Student: The target is a STAS/SEC14 domain-containing protein from Rhodobacterales: MPTSYSILSDRDLAVVVYEGEISVAERAELIAAVVRHRSFRPDQMHLVDLSAVTGWETALESAVSPGEVRQDWMRQNRQTLCVYYAPTETARALAGVLAKAWEGNPGVVPLVLDDEAEALAILGQTEMRVAELPRAA

The starting antibody Fv, with heavy (HC) and light (LC) chains each numbered sequentially, is: VH: QVQLVESGPGLVQPSQSLSITCTVSGFKLKYFGIHWVRQSPGKGLEWLGVIWNNGNTDYNAAFISRLSITKDNSKSQVFFKMNSLQPNDTAVYYCDRENNGRGNVFYWGQGTLVTVSA VL: DVLMTQSPLSLPVSLGDQASISCRSSQTLVNSNGVTYLEWYLQKPGQSPKLLIYKASIRPYGVPDRFSGSGSGTDFTLKISRVEAEDLGVYYCFQDYSDSYTFGGGTKLEIK

Predicted complex (target, then binder):
């Protein structure tokens, strides 16, 4: 199943859904697509849904590094959230790998949460499930 | 439910120090920054400073010489201390939770009035 | 410090009117990332301020769509398309662009 994304501009929220086994190439292509999207804003909140992840390419662990995300994409004097929804042990382990991208970035707070409603609530969303979020046009 | 409650002395003598405790509930202090703002008739709303989720602080330059903000994540408490108060420091003092770019509610405390006698 | 100047200081209206409140900053609020760091708050009588608009134009969830923010650089406007009684109070602009955040002086929206 393909990894997907939606940018909900009126909610200041980017939603990323990973499925199956995640490769270095697949992640790189997703990031490039998100950054090029006309609705992308550098300091948007992020929801990363890892609930359908079954594994990842071992090389991903070294490919994700501190400073990978451009500092000038995020504001430096106020913080935003990047929430990894990770209900399984596999998803939580991958969240730990992916969160390394934010190390040393004072503008982003990476959170790993195992409850779907809590992950949405901390991002200020009233929906109880990710599938209930509106689709971007 | 998210709450912030300020607890302060009410009355302060000139030249003394002000200490206010902000006690939070409904969220974990280690994930959110806490701002301090005061409101007075003469100066309206003034931002005083912030303690970030990681414990780093930023202060309004006008207050940096006399203001200290610290916290204890395990007690869900943020501590505001300001030295050398004068009558024009009389205001309602608020703590509020950082709105991380968006929220369906921006969470301010109820405020605590601090009067510096003339 | 970034100086934030609001106008008018008082805005008398009739219910149902359109209202427009201005805010000017002493320097640009547009960050190198292209984002404008300007917020609007409403303080109703006896209440703490509440966020209406952030990043100059984005409404948080739950804020009525009759509120809209616009502007860039140093000149900003909050518009209320049809004023309701619950909209009365003091409106503040706020910049979180610089390391030392500042509020405007406020605009009181009140009945004629």
């Amino acid at each position: 199943m393909p990894t997907s994304y939606s940018i909900l501009s009126d909610r200041d929220l980017a939603v990323v859904v990973y499925e199956g086994e995640i490769s270095v190439a697949e992640r790189a292509e997703l990031i490039a697509a998100v950054v090029r999207h006309r609705s992308f804003r550098p300091d948007q909140m992020h929801l990363v849904d890892l609930s359908a992840v079954t594994g990842w390419e071992t090389a991903l662990e070294s490919a994700v590094s501190p400073g990978e995300v451009r500092q000038d994409w995020m504001r430096q004097n106020r913080q935003t959230l990047c929430v990894y929804y990770a209900p399984t042990e596999t998803a939580r382990a991958l969240a730990g790998v992916l969160a390394k991208a934010w190390e040393g970035n004072p503008g982003v707070v990476p959170l790993v949460l195992d409850d779907e409603a809590e992950a949405l609530a901390i991002l200020g969303q009233t929906e109880m499930r990710v599938a209930e979020l509106p689709r971007a046009a | 439910q998210v709450q912030l409650v300020e607890s302060g002395p009410g009355l302060v003598q000139p030249s003394q120090s002000l200490s206010i405790t902000c006690t939070v509930s409904g969220f974990k202090l280690k994930y959110f920054g806490i701002h301090w703002v005061r409101q007075s008739p003469g100066k309206g709303l003034e931002w005083l400073g912030v303690i970030w989720n990681n414990g780093n602080t930023d202060y309004n330059a006008a207050f940096i010489s006399r203001l200290s903000i610290t916290k204890d994540n395990s007690k869900s408490q943020v501590f505001f201390k300001m030295n050398s108060l004068q009558p024009n420091d009389t205001a309602v003092y608020y703590c509020d939770r950082e709105n991380n770019g968006r929220g369906n509610v921006f969470y301010w405390g109820q405020g605590t009035l601090v009067t510096v006698s003339a | 410090d970034v100086l934030m100047t609001q106008s008018p200081l008082s805005l008398p209206v009739s219910l149902g009117d359109q209202a427009s409140i201005s805010c000017r900053s002493s320097q640009t609020l547009v960050n190198s990332n292209g984002v404008t760091y300007l917020e609007w708050y409403l303080q109703k009588p006896g209440q703490s301020p509440k966020l209406l608009i952030y990043k100059a134009s984005i409404r948080p969830y739950g804020v009525p769509d009759r509120f809209s923010g616009s502007g860039s650089g140093t000149d900003f406007t909050l518009k209320i398309s049809r004023v309701e009684a619950e909209d009365l109070g003091v409106y503040y602009c706020f910049q979180d662009y610089s390391d030392s955040y500042t509020f405007g002086g406020g605009t009181k929206l009140e009945i004629k």

All structures and binding outcomes here are computer predictions, not measurements.

What does LC N33E/Y37A do?

Tutor: LC N33 rests against the target's P42 and W73, while LC Y37 hydrogen-bonds to its D43 and touches its R75. The design is predicted to bind worse, with no reliable placement on the target. Alanine cannot make the hydrogen bond, and glutamate may sit poorly beside nonpolar rings, so either change could be responsible.

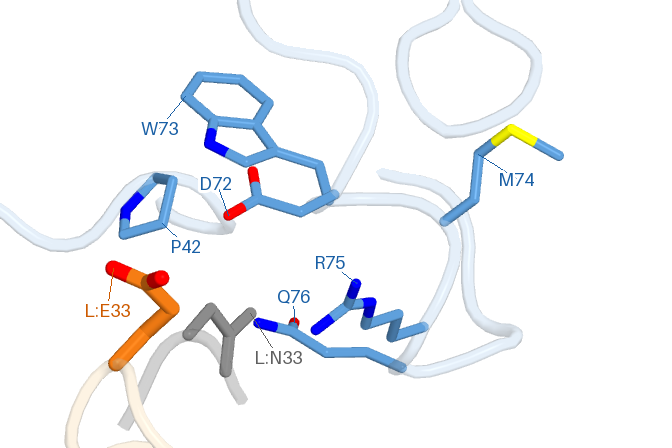
LC N33E beside target P42, W73 and R75, with the old side chain gray, the new one orange and target residues blue. Dashes in these pictures mark polar contacts in a single prediction; some don't hold up in repeat predictions, and the text doesn't count them.

Student: What about LC Y54A/S98R?

Tutor: LC Y54, in the framework, lies against target D12, and LC S98 makes a backbone hydrogen bond to target N77. Predicted binding is weaker, and the pose is uncertain. Removing the ring may leave a gap, or the long arginine may crowd its surroundings.

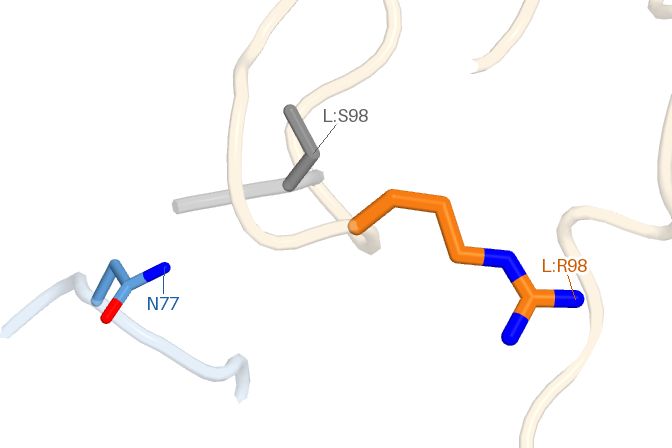
LC S98R near target N77.

Student: And LC N33S/V35K, both in CDR-L1?

Tutor: LC N33 touches target P42 and W73, and LC V35 only grazes P42 and D43. The calculation disfavors this pair and gives no trustworthy complex. Serine offers the rings less surface, and lysine could be repelled by target R41, though both explanations are guesses.

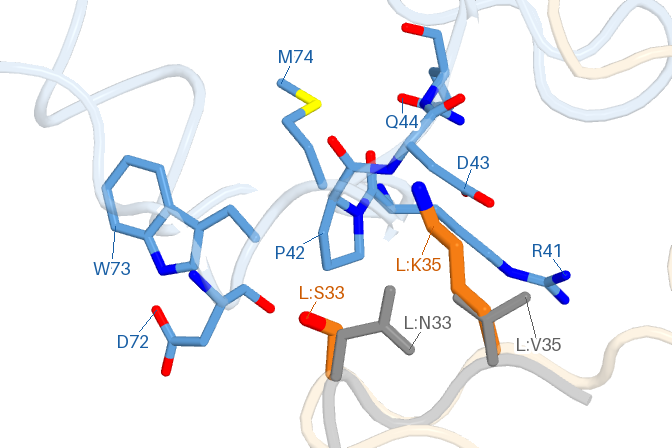
LC N33S/V35K laid onto the earlier design's pose, near target R41, P42, D43 and W73.

Student: How does LC Y54R/I58R fare?

Tutor: Both original side chains lean on target D12. This design is predicted to bind worse, without a dependable pose. Arginine can pair with aspartate, but LC K55 already does so here, and target R11 is next door. The added positive charge may be more than the patch accommodates.

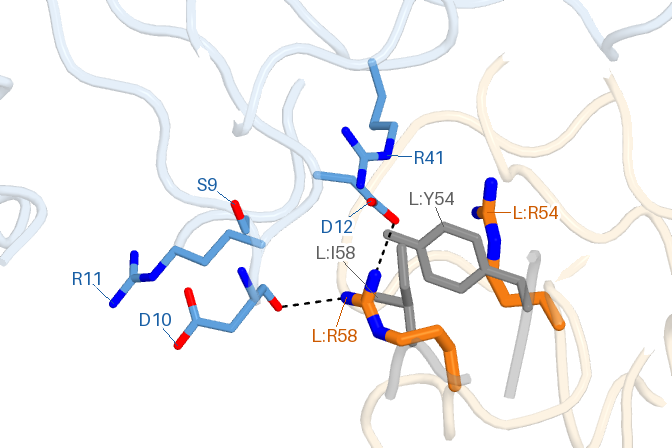
LC Y54R/I58R near target D10, R11, D12 and R41.

Student: What happens with HC F106M and LC Y37F?

Tutor: HC F106, in CDR-H3, has no persistent target contact; LC Y37 gives its hydroxyl to target D43. Predicted binding is weaker, and the model cannot settle on a complex. Phenylalanine keeps the ring but loses the hydroxyl, which suggests that the hydrogen bond matters. The methionine could also disturb the antibody's own packing.

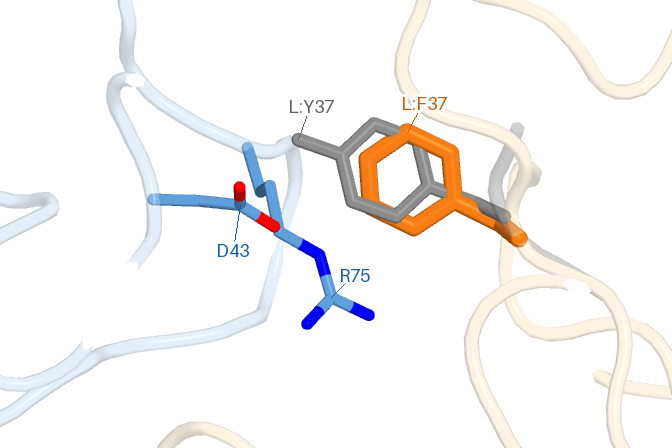
LC Y37F beside target D43 and R75.

Student: What about HC Y31M/W52F?

Tutor: HC Y31, in CDR-H1, touches target L111, and HC W52, in CDR-H2, lies along N77, R78 and Q79. The design is predicted to bind better and becomes the baseline. Methionine keeps the L111 contact, while phenylalanine meets N77 and P106. New hydrogen bonds join HC D58 to target N77 and LC Y54 to D12, although the one from LC S98 disappears. The smaller ring may let the N77 loop settle differently, but the two changes are not separated.

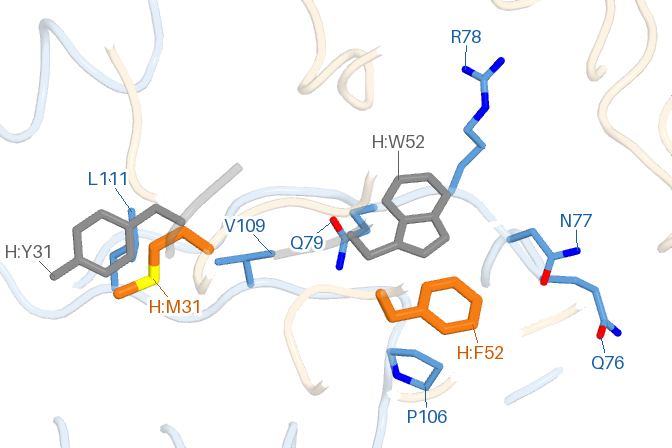
HC Y31M/W52F with target N77, R78, Q79, P106 and L111.

Student: And LC Y54F/Y101F?

Tutor: LC Y54 hydrogen-bonds to target D12, and LC Y101, in CDR-L3, to the backbone of N77. Predicted binding is about the same, so the baseline stays. Both rings keep their contacts despite losing those bonds. HC D58 also loses its bond to target N77, while LC Y61 gains a backbone bond to D10. The hydroxyls seem dispensable, though that gain may mask a cost.

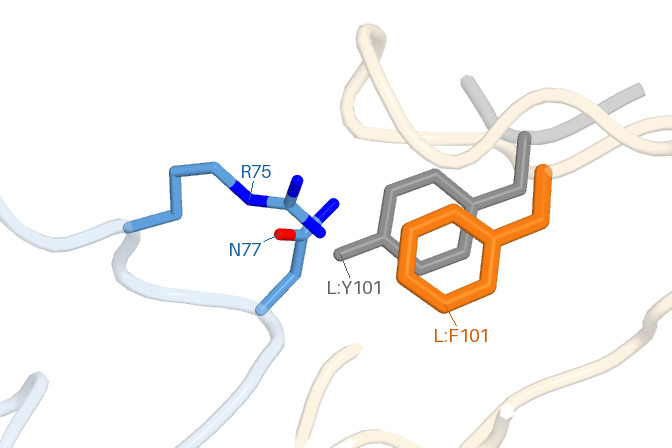
LC Y101F near target R75 and N77, with the old binder laid onto the new pose.

Student: What does LC N33F/T36S do?

Tutor: In this baseline, LC N33 touches target P42 and W73 and hydrogen-bonds to the W73 backbone. LC T36 has no lasting contact. The calculation favors the pair, and both changes carry forward. Phenylalanine nestles against target F40, P42 and W73, and its backbone bonds to R41. An aromatic ring suits this nonpolar cluster and is the likelier contributor, though the serine could help indirectly.

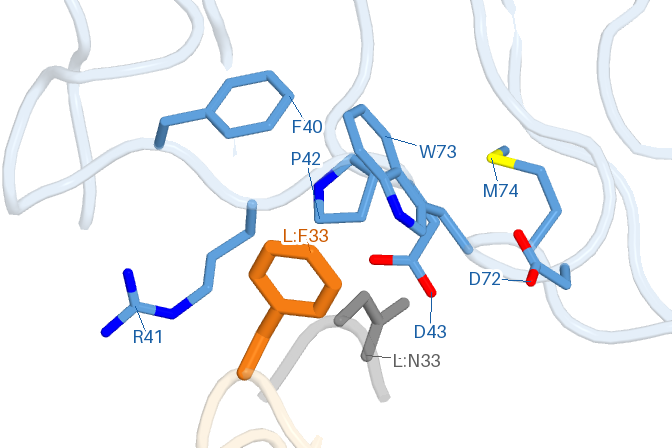
LC N33F among target F40, R41, P42 and W73.

Student: How about LC Y37R/Y61F?

Tutor: LC Y37 bonds to target D43 and lies against R75; LC Y61, in CDR-L2, touches T126. Predicted binding is far weaker, with no credible pose. Arginine might pair with D43, but it would also bring positive charge close to target R75 and R78. A cost from the lost LC Y61 hydroxyl cannot be excluded.

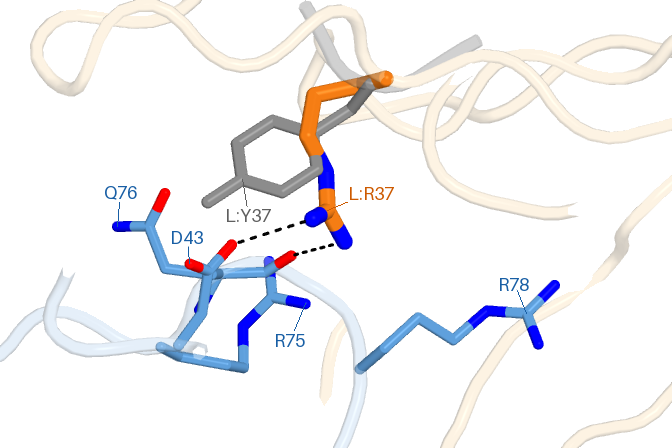
LC Y37R near target D43, R75 and R78.

Student: And HC F32W with LC D96Y?

Tutor: HC F32 touches target L81, and LC D96, in CDR-L3, forms salt bridges with R75 and R78. The design is strongly disfavored by the calculation, and its placement is unresolved. Tyrosine removes the charge facing those arginines, a plausible cause, and tryptophan may also be too bulky.

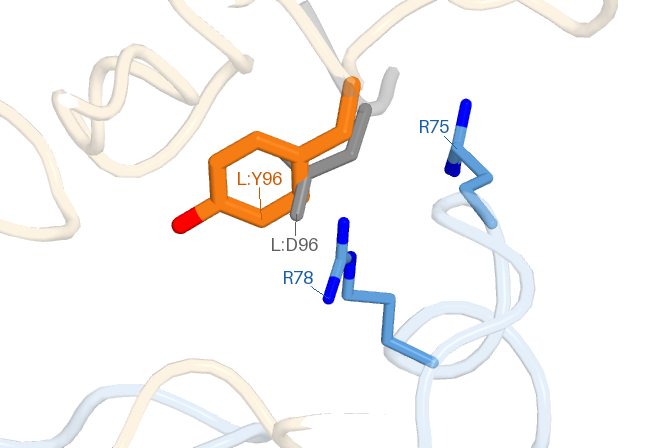
LC D96Y beside target R75 and R78.

Student: What comes of HC M31F/D58S with LC Y37Q?

Tutor: HC M31 contacts target V109 and L111, HC D58 bonds to N77, and LC Y37 bonds to D43. This combination is predicted to bind far worse, leaving no reliable structure. Serine may be too short to reach N77, and glutamine lacks the ring that lay against R75. Phenylalanine resembles the starting tyrosine at HC 31, so it is a less obvious suspect.

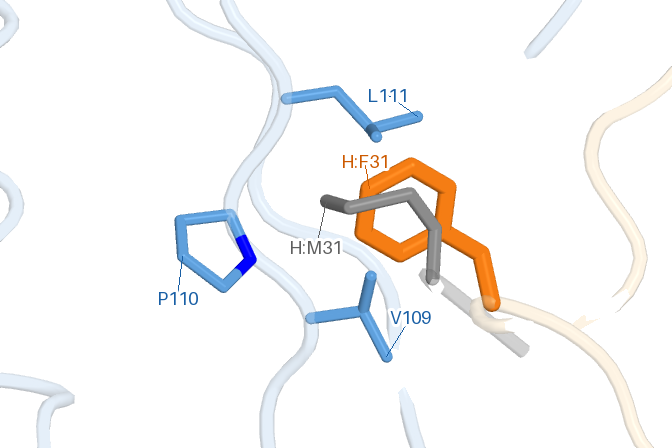
HC M31F near target V109, P110 and L111.

Student: What about HC G101P with LC F33N?

Tutor: HC G101, in CDR-H3, just brushes target M45, while LC F33 sits against F40, P42 and W73. Predicted binding is weaker. The restored asparagine keeps only P42, and proline makes no steady contact. That supports the value of the ring at LC 33, although proline could also distort its own loop.

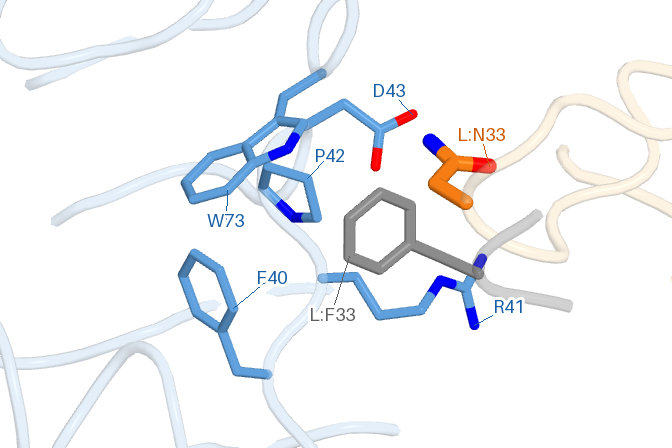
LC F33N with target F40, R41, P42 and W73.

Student: And HC M31Y/F52W/E98S?

Tutor: HC M31 touches target V109 and L111, HC F52 touches N77, and HC E98, in CDR-H3, forms a salt bridge with R78. The calculation disfavors this by a wide margin. Both restored aromatics still reach the target, but serine loses contact altogether, and LC F33 slips off target W73. New heavy-chain contacts around Q79 and T80 evidently do not compensate. The missing salt bridge is a likely cause, though undoing the earlier favored pair may contribute.

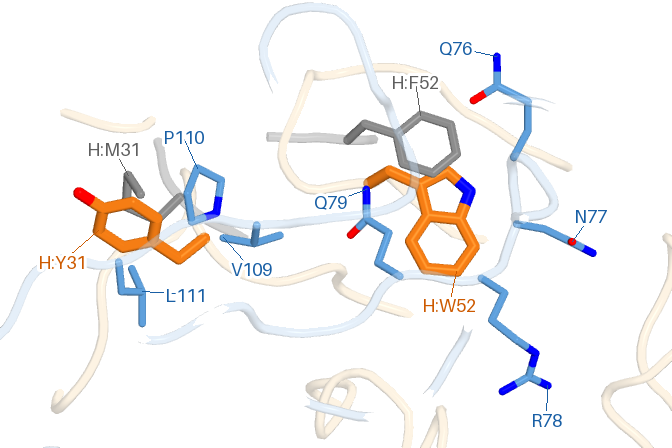
HC M31Y/F52W with target N77, R78, Q79, V109 and L111.

Student: How does LC I58N/Y101S do?

Tutor: LC I58 rests on target D12. LC Y101 lies against N77 and R78 and bonds to the N77 backbone. The design is predicted to bind much worse, and no pose is convincing. Since phenylalanine was tolerated at LC 101, losing the ring probably matters more than losing the bond. Asparagine also reduces the nonpolar surface at LC 58.

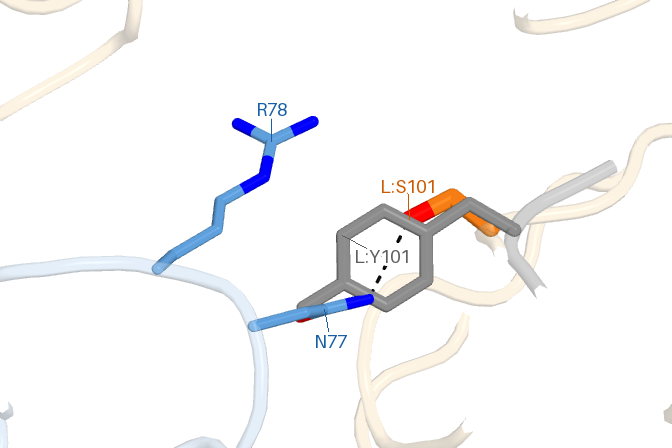
LC Y101S near target N77 and R78.

Student: What about HC M31Y/D58N with LC I58L?

Tutor: HC M31 touches target V109 and L111, HC D58 bonds to N77, and LC I58 touches D12. Predicted binding is stronger, making this the baseline. Tyrosine retains L111 and leucine retains D12. Asparagine keeps the N77 bond and adds one to the target's Q76 backbone, plausibly because its amide can donate hydrogen bonds where aspartate cannot. HC F32 gains target I122 and HC W47 gains N77, while LC Y54 and K55 lose hydrogen bonds to D12 and the D43 backbone, respectively. No single change can take the credit, but methionine is evidently not essential at HC 31.

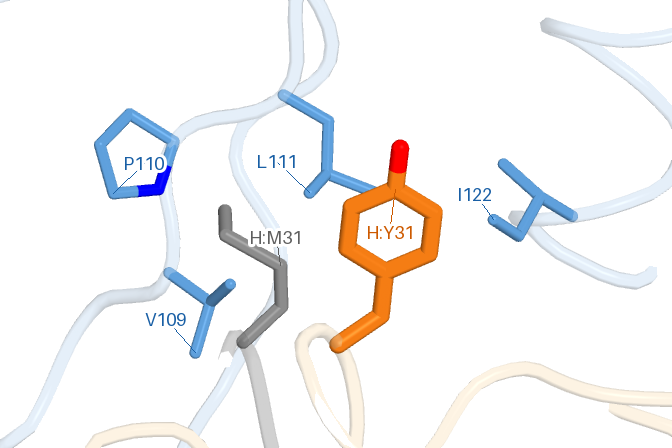
HC M31Y near target V109, L111 and I122.

Student: And HC F32I/G33D?

Tutor: HC F32 now lies against target I122, and HC G33 has no consistent contact. Predicted binding is much weaker, with the arrangement left uncertain. Isoleucine may not fill the ring's space, and aspartate adds bulk and charge where there was no side chain.

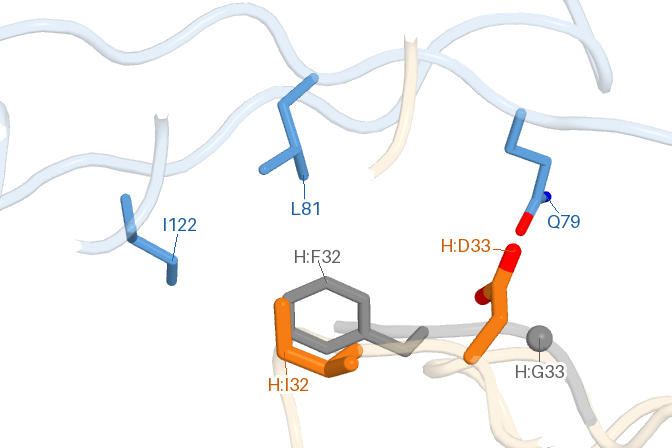
HC F32I/G33D near target Q79, L81 and I122.

Student: What does HC V105T with LC A56L do?

Tutor: Neither HC V105, in CDR-H3, nor LC A56, in CDR-L2, holds a contact with the target. The pair is favored by the calculation and is kept. The new residues make no steady contact either, though LC K55 regains its bond to the target's D43 backbone. A shift in loop shape is possible, but the contacts do not really explain the result.

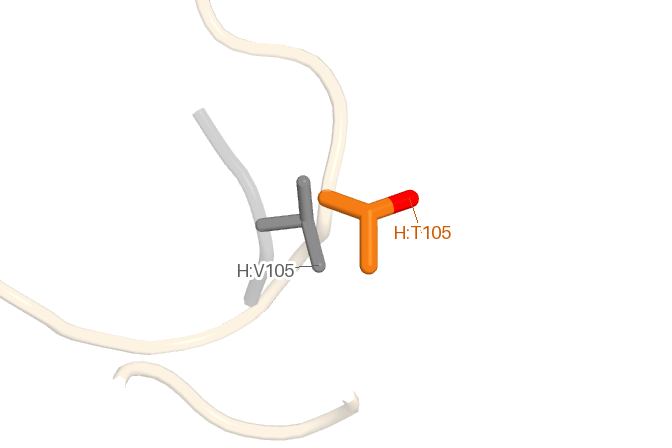
HC V105T, with no target residue close enough to be drawn.

Student: Which design is best overall?

Tutor: That last one, carrying HC W52F/D58N/V105T and LC N33F/T36S/A56L/I58L, with HC 31 back at tyrosine. It is predicted to bind far better than the start, and its interface is modelled with confidence.

Its sequence is: VH: QVQLVESGPGLVQPSQSLSITCTVSGFKLKYFGIHWVRQSPGKGLEWLGVIFNNGNTNYNAAFISRLSITKDNSKSQVFFKMNSLQPNDTAVYYCDRENNGRGNTFYWGQGTLVTVSA VL: DVLMTQSPLSLPVSLGDQASISCRSSQTLVNSFGVSYLEWYLQKPGQSPKLLIYKLSLRPYGVPDRFSGSGSGTDFTLKISRVEAEDLGVYYCFQDYSDSYTFGGGTKLEIK

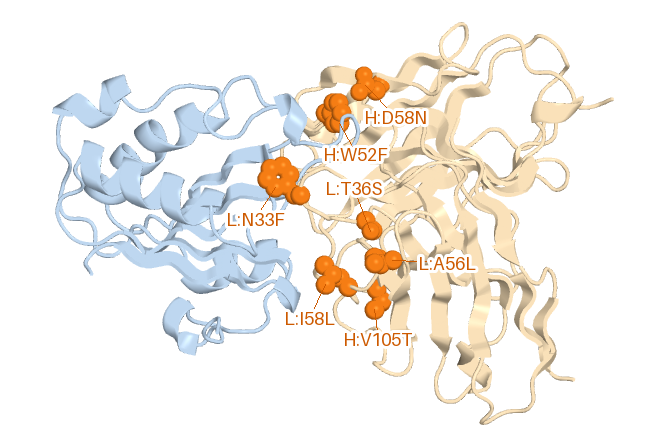
The final complex, with the target pale blue, the binder pale orange and side chains that differ from the start as orange spheres.

Student: So what does this target want from a binder?

Tutor: The predictions favor a close grip on the target's loop from R75 to Q79. Its arginines take acidic partners: LC D96 for R75 and R78, with HC E98 and LC E39 also meeting R78. Target N77 suits rings at HC 52 and LC 101 and a hydrogen-bonding amide at HC 58.

Around that loop, the favored design places phenylalanine at LC 33 against target F40, P42 and W73, and at HC 32 against L81 and I122. Tyrosine or methionine at HC 31 covers L111. LC Y37 bonds to target D43, LC K55 pairs with D12 and D43, and a ring at LC 54 and an aliphatic side chain at LC 58 flank D12.

The calculation disfavors designs that remove the acids at HC 98 or LC 96, replace LC Y37 or HC F32, strip the rings from LC 33, 54 or 101, or crowd target D12 with arginines. Because changes always came in groups, each of these preferences remains an inference.